The target was a Rieske domain-containing protein from Corynebacterium, possibly just one domain of it. The site spanned a largely hydrophobic strand near its N-terminus, a strand near its C-terminus and nearby acidic helical turns. The binder was a nanobody, numbered sequentially here rather than by an antibody scheme.

Target sequence: MTHLVLIAAVDELSPGTIRVFPREDTGLGAPLALVRDLNGEFHAVEDSCPHVGASFGRGVVHPDAVIECPLHHGLWCLRSGDAVRYPARTPAKIRRVEVREGGVWVSAGG

Starting nanobody: QVQLQESGGGLVQAGGSLRLSCAASGNTEGLGSMGWYRQAPGKEREFVAAISRRGSTAYADSVKGRFTISRDNAKNTVYLQMNSLKPEDTAVYYCASGDLEYWGQGTQVTVSS

Structure prediction before any mutation:
């Protein structure tokens, strides 16, 4: 069981937005993209598109917790990490997220 | 390596206030969020408050509205302002890095009725 690290307050992100945190801001081992999906649920993914390493930060949030990389437009499921649409093939690295005490908490270890 | 040192604990009457400090030293560039935890005799260590590097905060329900966490990134120091103290707040208070890798040695807070 890994510990959770406070990343943001719930009210810092609107639904459909992505916010990128460099590793020095969070103390995590990799850059993080925090995503609030269209239903208002939070998801965390390492901020490196598995296709060629582009940041998800300028990407698009789709229905059903799917994120689009801005460079070559691959799609990944934010719940499982599974690739959804070419050129996505390798799963994205998802981190566990909990919302509690008004904060958004993300797992520290992989 | 990182060293965390708490200060500011002590004995206080119920209804009183204390301000705890946690100074971080060493290789602090990788420290992100920081937190306060407490452990009363015979109880498990419990979460009190956390603050992200950018200043976002979270609090345990038992301390909301009474305690305020803050930080001064230039001084590598995190604070816990504790107001309206109650006997059940009596505990050793620990500062910790957000990933719980680094812990201070703790400072005793005792609230008398």
């Amino acid at each position: 069981m890994t510990h959770l690290v406070l990343i943001a307050a719930v009210d810092e992100l609107s639904p459909g937005t992505i916010r990128v945190f460099p590793r020095e801001d969070t103390g995590l081992g990799a850059p993080l993209a925090l995503v609030r999906d269209l239903n208002g649920e939070f998801h965390a993914v390492e901020d490196s598109c598995p296709h060629v390493g582009a940041s998800f930060g300028r990407g698009v949030v789709h229905p059903d917790a799917v994120i689009e990389c801005p460079l070559h437009h691959g799609l990944w499921c934010l719940r499982s990490g599974d690739a959804v649409r070419y050129p996505a093939r390798t799963p994205a690295k998802i981190r566990r997220v909990e919302v509690r005490e008004g904060g958004v908490w993300v797992s520290a270890g992989g | 390596q990182v060293q965390l040192q708490e200060s500011g604990g002590g004995l206080v009457q119920a209804g009183g206030s204390l301000r705890l400090s946690c100074a971080a030293s060493g290789n602090t560039e990788g420290l992100g969020s920081m937190g306060w935890y407490r452990q009363a005799p015979g109880k498990e260590r419990e979460f009190v408050a956390a603050i992200s590097r950018r200043g976002s905060t979270a609090y345990a329900d038992s301390v909301k509205g009474r305690f305020t966490i803050s930080r001064d990134n230039a001084k590598n120091t995190v604070y816990l302002q504790m107001n309206s103290l109650k006997p059940e707040d009596t505990a050793v208070y620990y500062c910790a890095s957000g990933d719980l890798e680094y812990w201070g040695q703790g400072t005793q807070v005792t609230v008398s009725s």

Nothing was measured in the lab: every structure and every effect came from computational prediction.

At the start, the binder's Ser33, Ala50 and Ala58 gathered around target Leu6, its Phe47 lay against target Glu101 and Trp105, and its Arg53 and Arg54 reached target Asp25. Each variant was built on the working design, the best so far, and compared with it.

## Variant 1: T28I and Y59D

Binder Thr28, in CDR1, had no lasting target contact, and Tyr59, in CDR2, only grazed target Glu101. With both swaps, predicted affinity came out ahead, and the pair was carried forward. Ile28 stayed clear of the target, while Asp59 formed a backbone-to-backbone hydrogen bond with target Glu101. That bond may have helped, but neither swap was tested alone.

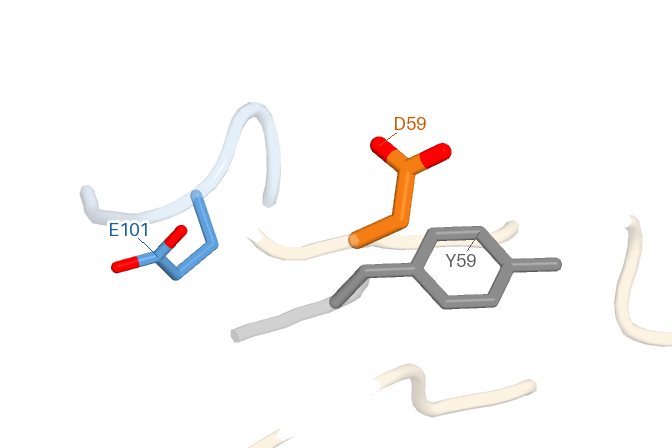
Y59D beside target Glu101, with the old side chain gray, the new one orange and target residues blue. The close-ups each come from a single predicted structure, whose polar contacts are dashed; only those that persist from model to model count as bonds in the text.

## Variant 2: A58Y

Ala58, in CDR2, nestled against target Leu6 and Glu101. Judged against the working design, A58Y conferred greatly diminished predicted binding and was dropped. The complex could not be modelled reliably. A tyrosine ring was probably too large for the space a methyl group had filled.

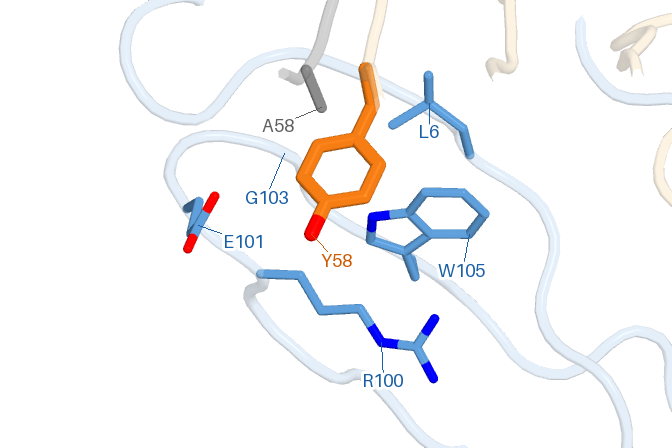
A58Y with target Leu6, Glu101 and Trp105.

## Variant 3: T57S

Thr57, in CDR2, brushed target Leu6, Ala9 and Gly102. Introducing T57S left predicted binding about the same, and threonine stayed. Serine kept those light contacts, so the extra methyl seemed to matter little. Binder Arg53 lost its hydrogen bond to the backbone of target Glu24, at no evident cost.

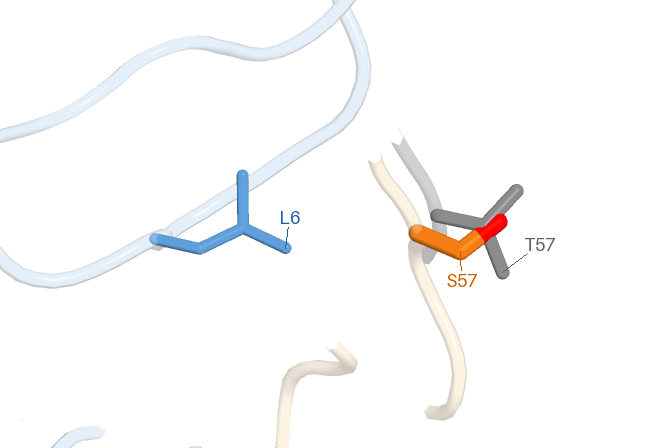
T57S near target Leu6.

## Variant 4: A58K

This swap put lysine where the binder's Ala58 met target Leu6 and Glu101. It rendered the binder far less sticky in the prediction and was discarded. No dependable binding arrangement emerged. Lysine could in principle pair with the glutamate, but as with tyrosine, size probably prevented a fit.

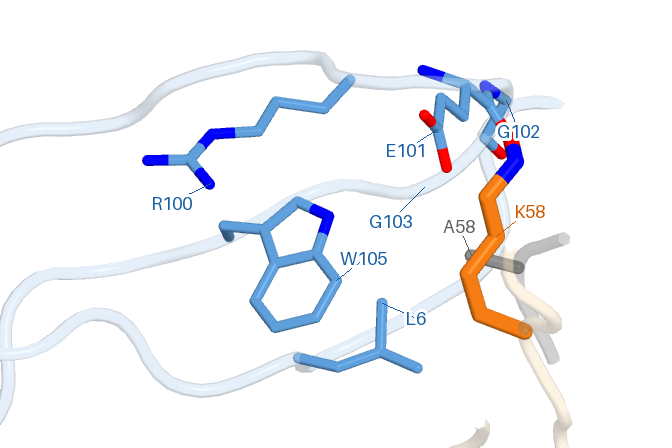
A58K with target Leu6, Glu101 and Trp105.

## Variant 5: S52I

Ser52, in CDR2, rested on target Leu6. S52I hurt predicted binding badly, so serine was retained. Isoleucine touched both Leu6 and Ile7 of the target, but binder Ala58 lost contact with target Glu101. Despite the hydrophobic match, the branched side chain may have wedged the loop out of position.

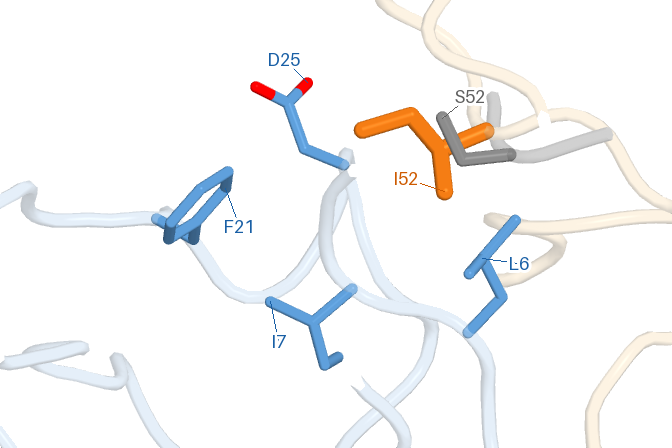
S52I with target Leu6, Ile7, Phe21 and Asp25.

## Variant 6: L100P

Leu100, in CDR3, had no persistent target contact in the working design. Under L100P, predicted binding was better, and the swap was kept. Proline made no steady contact either, but binder Ser33 now reached target Val5, and binder Asp99 reached target Ala108. Proline restricts the backbone, so it may have held CDR3 in a more suitable shape.

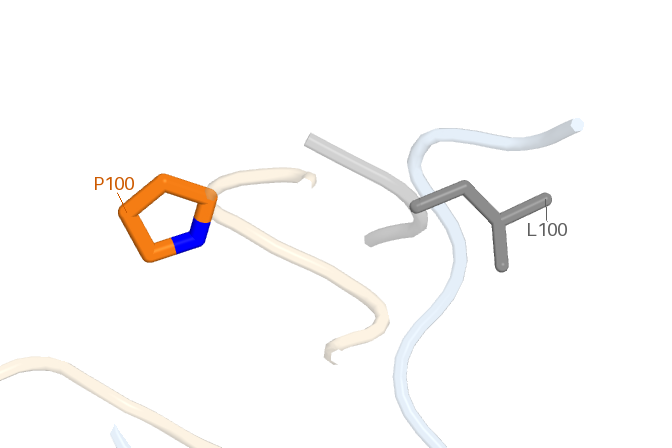
L100P, with the old binder laid onto the new pose and no target residue close enough to draw.

## Variant 7: S52V and R53S

In CDR2, Ser52 touched target Leu6, while Arg53 hydrogen-bonded to the backbone of target Glu24 and lay along Asp25, Thr26 and Gly27. The double variant's predicted affinity came out far behind, and both swaps were rejected. Its placement on the target was uncertain. Valine may have crowded the site as isoleucine seemed to, and serine lacks arginine's reach and charge, but the effects could not be separated.

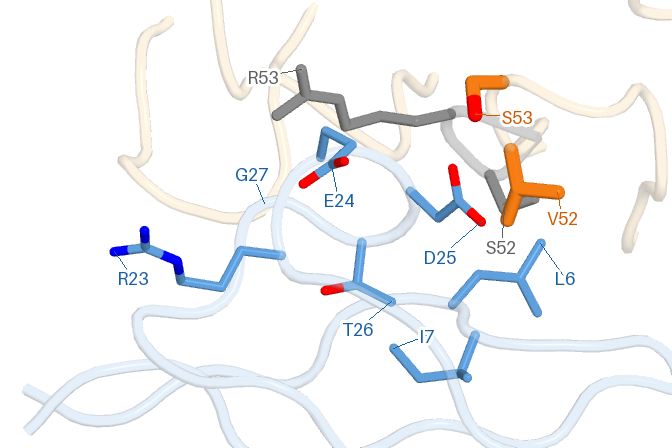
S52V and R53S with target Leu6, Ile7 and Glu24 through Gly27.

## Variant 8: R54T

Arg54, in CDR2, formed a salt bridge with target Glu12 and touched Phe21 and Asp25, while sitting near the target's positively charged Arg19. Against the working design, R54T conferred improved predicted binding and was adopted. Threonine kept only the Asp25 contact, and binder Ser52 gained one with target Ile7. Relief from charge repulsion, or from bulk, plausibly outweighed the lost salt bridge.

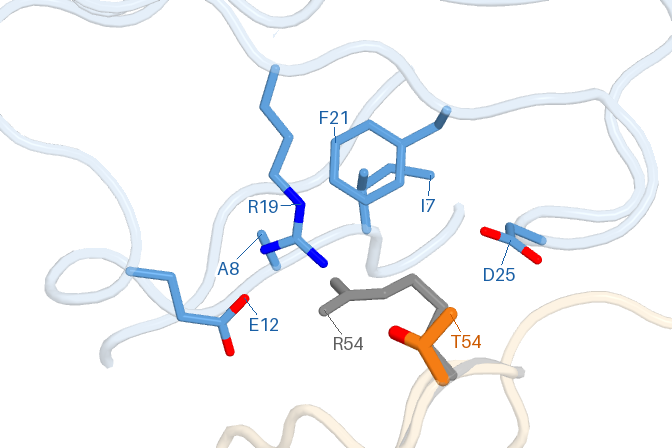
R54T with target Glu12, Arg19, Phe21 and Asp25.

## Variant 9: S33L

Ser33, in CDR1, sat against target Val5 and Leu6 and hydrogen-bonded to the Leu6 backbone. Introducing S33L sharply lowered predicted binding, and the working design stood. The model found no convincing complex. Leucine has no hydroxyl to offer that backbone, and it probably needed more room than the strand allowed.

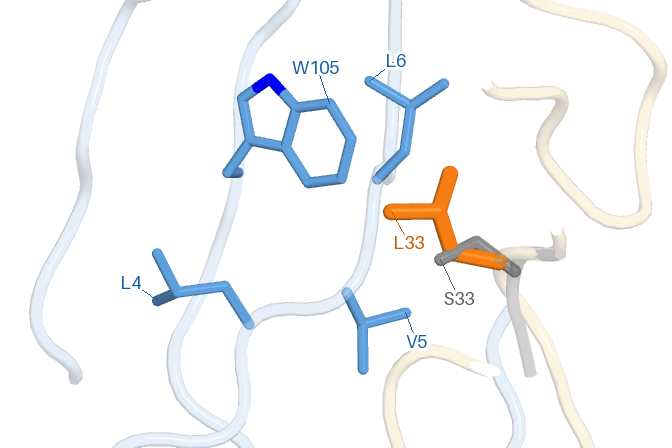
S33L, laid onto the earlier design's pose, with target Leu4, Val5, Leu6 and Trp105.

## Variant 10: S56D

Ser56, in CDR2, touched target Ala8 and hydrogen-bonded to Glu12. S56D made the binder much less sticky in the model and was set aside. Aspartate kept the Ala8 contact and gained a salt bridge with target Arg19, but brought a negative charge close to Glu12. Trading a hydrogen bond for repulsion likely cost more than the bridge returned.

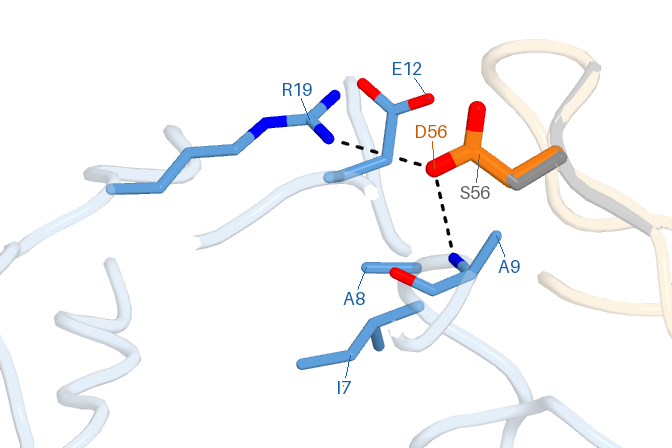
S56D with target Ala8, Glu12 and Arg19.

## Variant 11: G30Y and A58V

Binder Gly30, in CDR1, skimmed target Gly27, and Ala58 contacted target Leu6 and Glu101. Together the swaps hardly changed predicted binding, and neither was kept. Tyr30 still only skimmed Gly27, while Val58 touched target Leu6 and Ala9. Binder Arg53 lost target Gly27 and Asp59 lost its backbone hydrogen bond, but binder Asp61 no longer sat near the like-charged target Glu101. Gains and losses may have cancelled, and position 58 apparently tolerated modest growth, at least in this pairing.

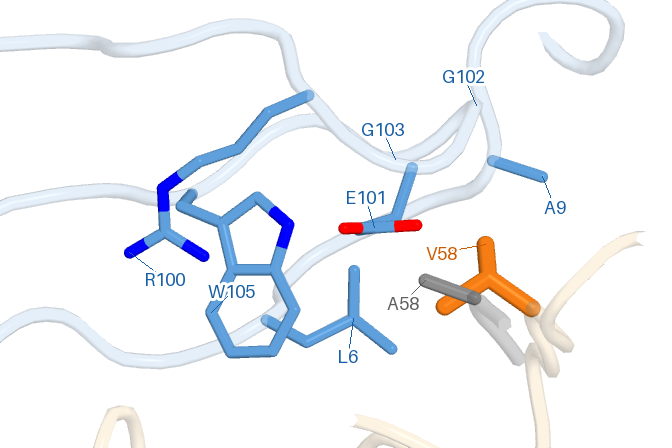
A58V with target Leu6, Ala9, Glu101 and Trp105.

## Variant 12: S33M

Methionine replaced binder Ser33, which touched target Val5 and hydrogen-bonded to the Leu6 backbone. Under S33M, predicted binding was worse, so serine remained. Methionine contacted target Val5, Leu6 and Trp105 without the hydrogen bond. Binder Ala58 gained target Trp105 and Asp99 gained His3, but Ser52 left Ile7 and Arg53 left Thr26 and Gly27. The flexible chain perhaps fitted more easily than leucine, yet still displaced CDR2.

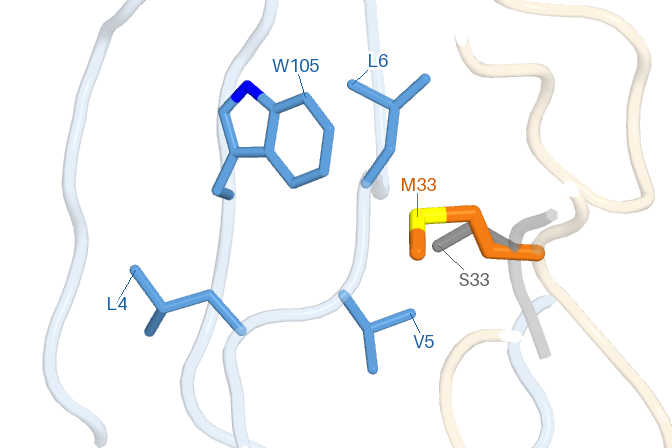
S33M with target Val5, Leu6 and Trp105.

## Variant 13: D59S

Binder Asp59 shared a backbone hydrogen bond with target Glu101. The predicted affinity of the D59S variant came out about even, and aspartate stayed. Serine only brushed the glutamate, suggesting that neither the bond nor the negative charge was essential. This left the first variant's gain unexplained by its contacts.

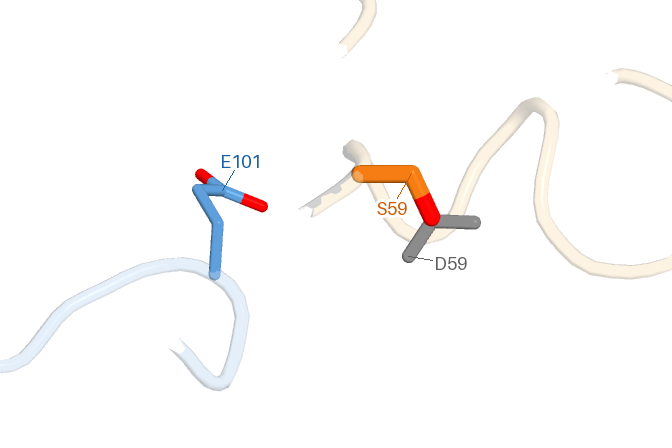
D59S beside target Glu101.

## Variant 14: D99L

Asp99, in CDR3, leaned on target Ala108. Compared with the working design, D99L conferred diminished predicted binding and was not retained. Leucine spread across target Val5, Thr26, Gly27 and Ala108, and binder Arg53 gained a salt bridge with target Asp25. However, Arg53 lost its bond to the Glu24 backbone, and binder Ser33 lost its packing against target Val5 and Leu6. The added contact seemed to come at the expense of the central fit.

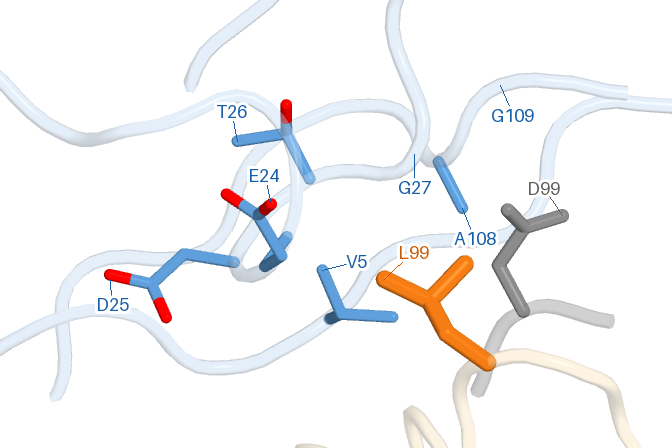
D99L with target Val5, Thr26, Gly27 and Ala108.

## Variant 15: G98S

Gly98, in CDR3, made only glancing contact with target His3, Leu4 and Val5. Introducing G98S raised predicted binding, and it joined the working design. Serine lay against target Thr2 and Val5 and hydrogen-bonded to the Leu4 backbone. The binder's framework residues Tyr37 and Phe47 gained target Thr2 and Met1, respectively, and its Asp99 gained Val5. The small polar side chain likely helped secure the target's N-terminal segment.

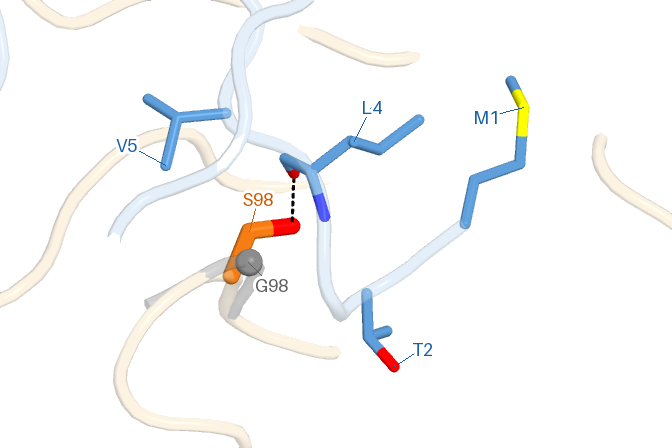
G98S with target Met1, Thr2, Leu4 and Val5.

## Variant 16: S33N and S56G

Binder Ser33 touched target Leu6 and hydrogen-bonded to its backbone, while Ser56 touched target Ala8 and bonded to Glu12. The two swaps rendered the binder far less sticky by prediction and were dropped. No trustworthy structure resulted. Asparagine may have been too large and glycine has no hydroxyl, but either or both could have been responsible.

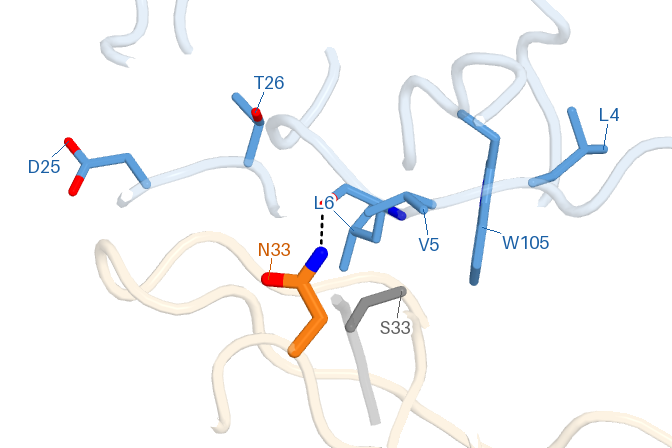
S33N with target Leu4, Val5, Leu6 and Trp105.

## The final design

The best design was variant 15, carrying T28I, R54T, Y59D, G98S and L100P. It was predicted to bind far better than the starting nanobody, with a confidently modelled interface.

Final sequence: QVQLQESGGGLVQAGGSLRLSCAASGNIEGLGSMGWYRQAPGKEREFVAAISRTGSTADADSVKGRFTISRDNAKNTVYLQMNSLKPEDTAVYYCASSDPEYWGQGTQVTVSS

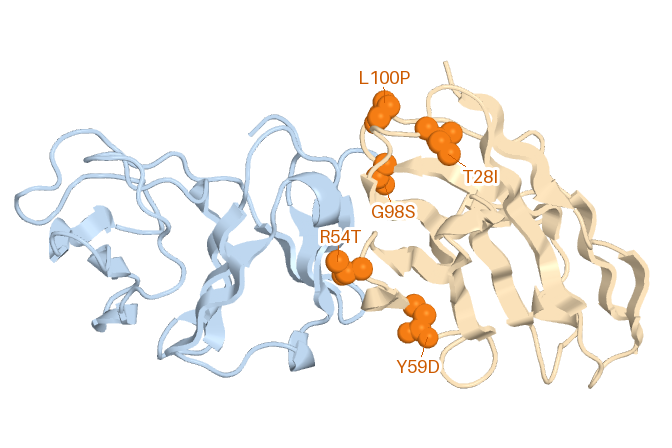
The final complex, with the target pale blue, the binder pale orange and side chains that differ from the start as orange spheres.

The predictions favored small side chains along the target's N-terminal strand. Serines at binder positions 33 and 98 hydrogen-bonded to the backbones of target Leu6 and Leu4, while binder Ser52 and Ala58 fitted closely around Leu6. The binder's Phe47 and Ala50 covered target Trp105, and its Tyr37, Glu101 and Trp103 met target Thr2.

At the polar edge, the favored design kept a hydroxyl at binder position 56 for target Glu12, a long Arg53 along target Glu24 to Gly27, and a small neutral residue at 54, near target Arg19. In CDR3, proline at 100 was preferred despite making no steady contact.

The predictions argued against bulk at binder positions 33, 52 and 58, leucine at 99, and negative charge at 56. On this target, extra hydrophobic contact or a new salt bridge was not expected to help when it disturbed the existing close fit.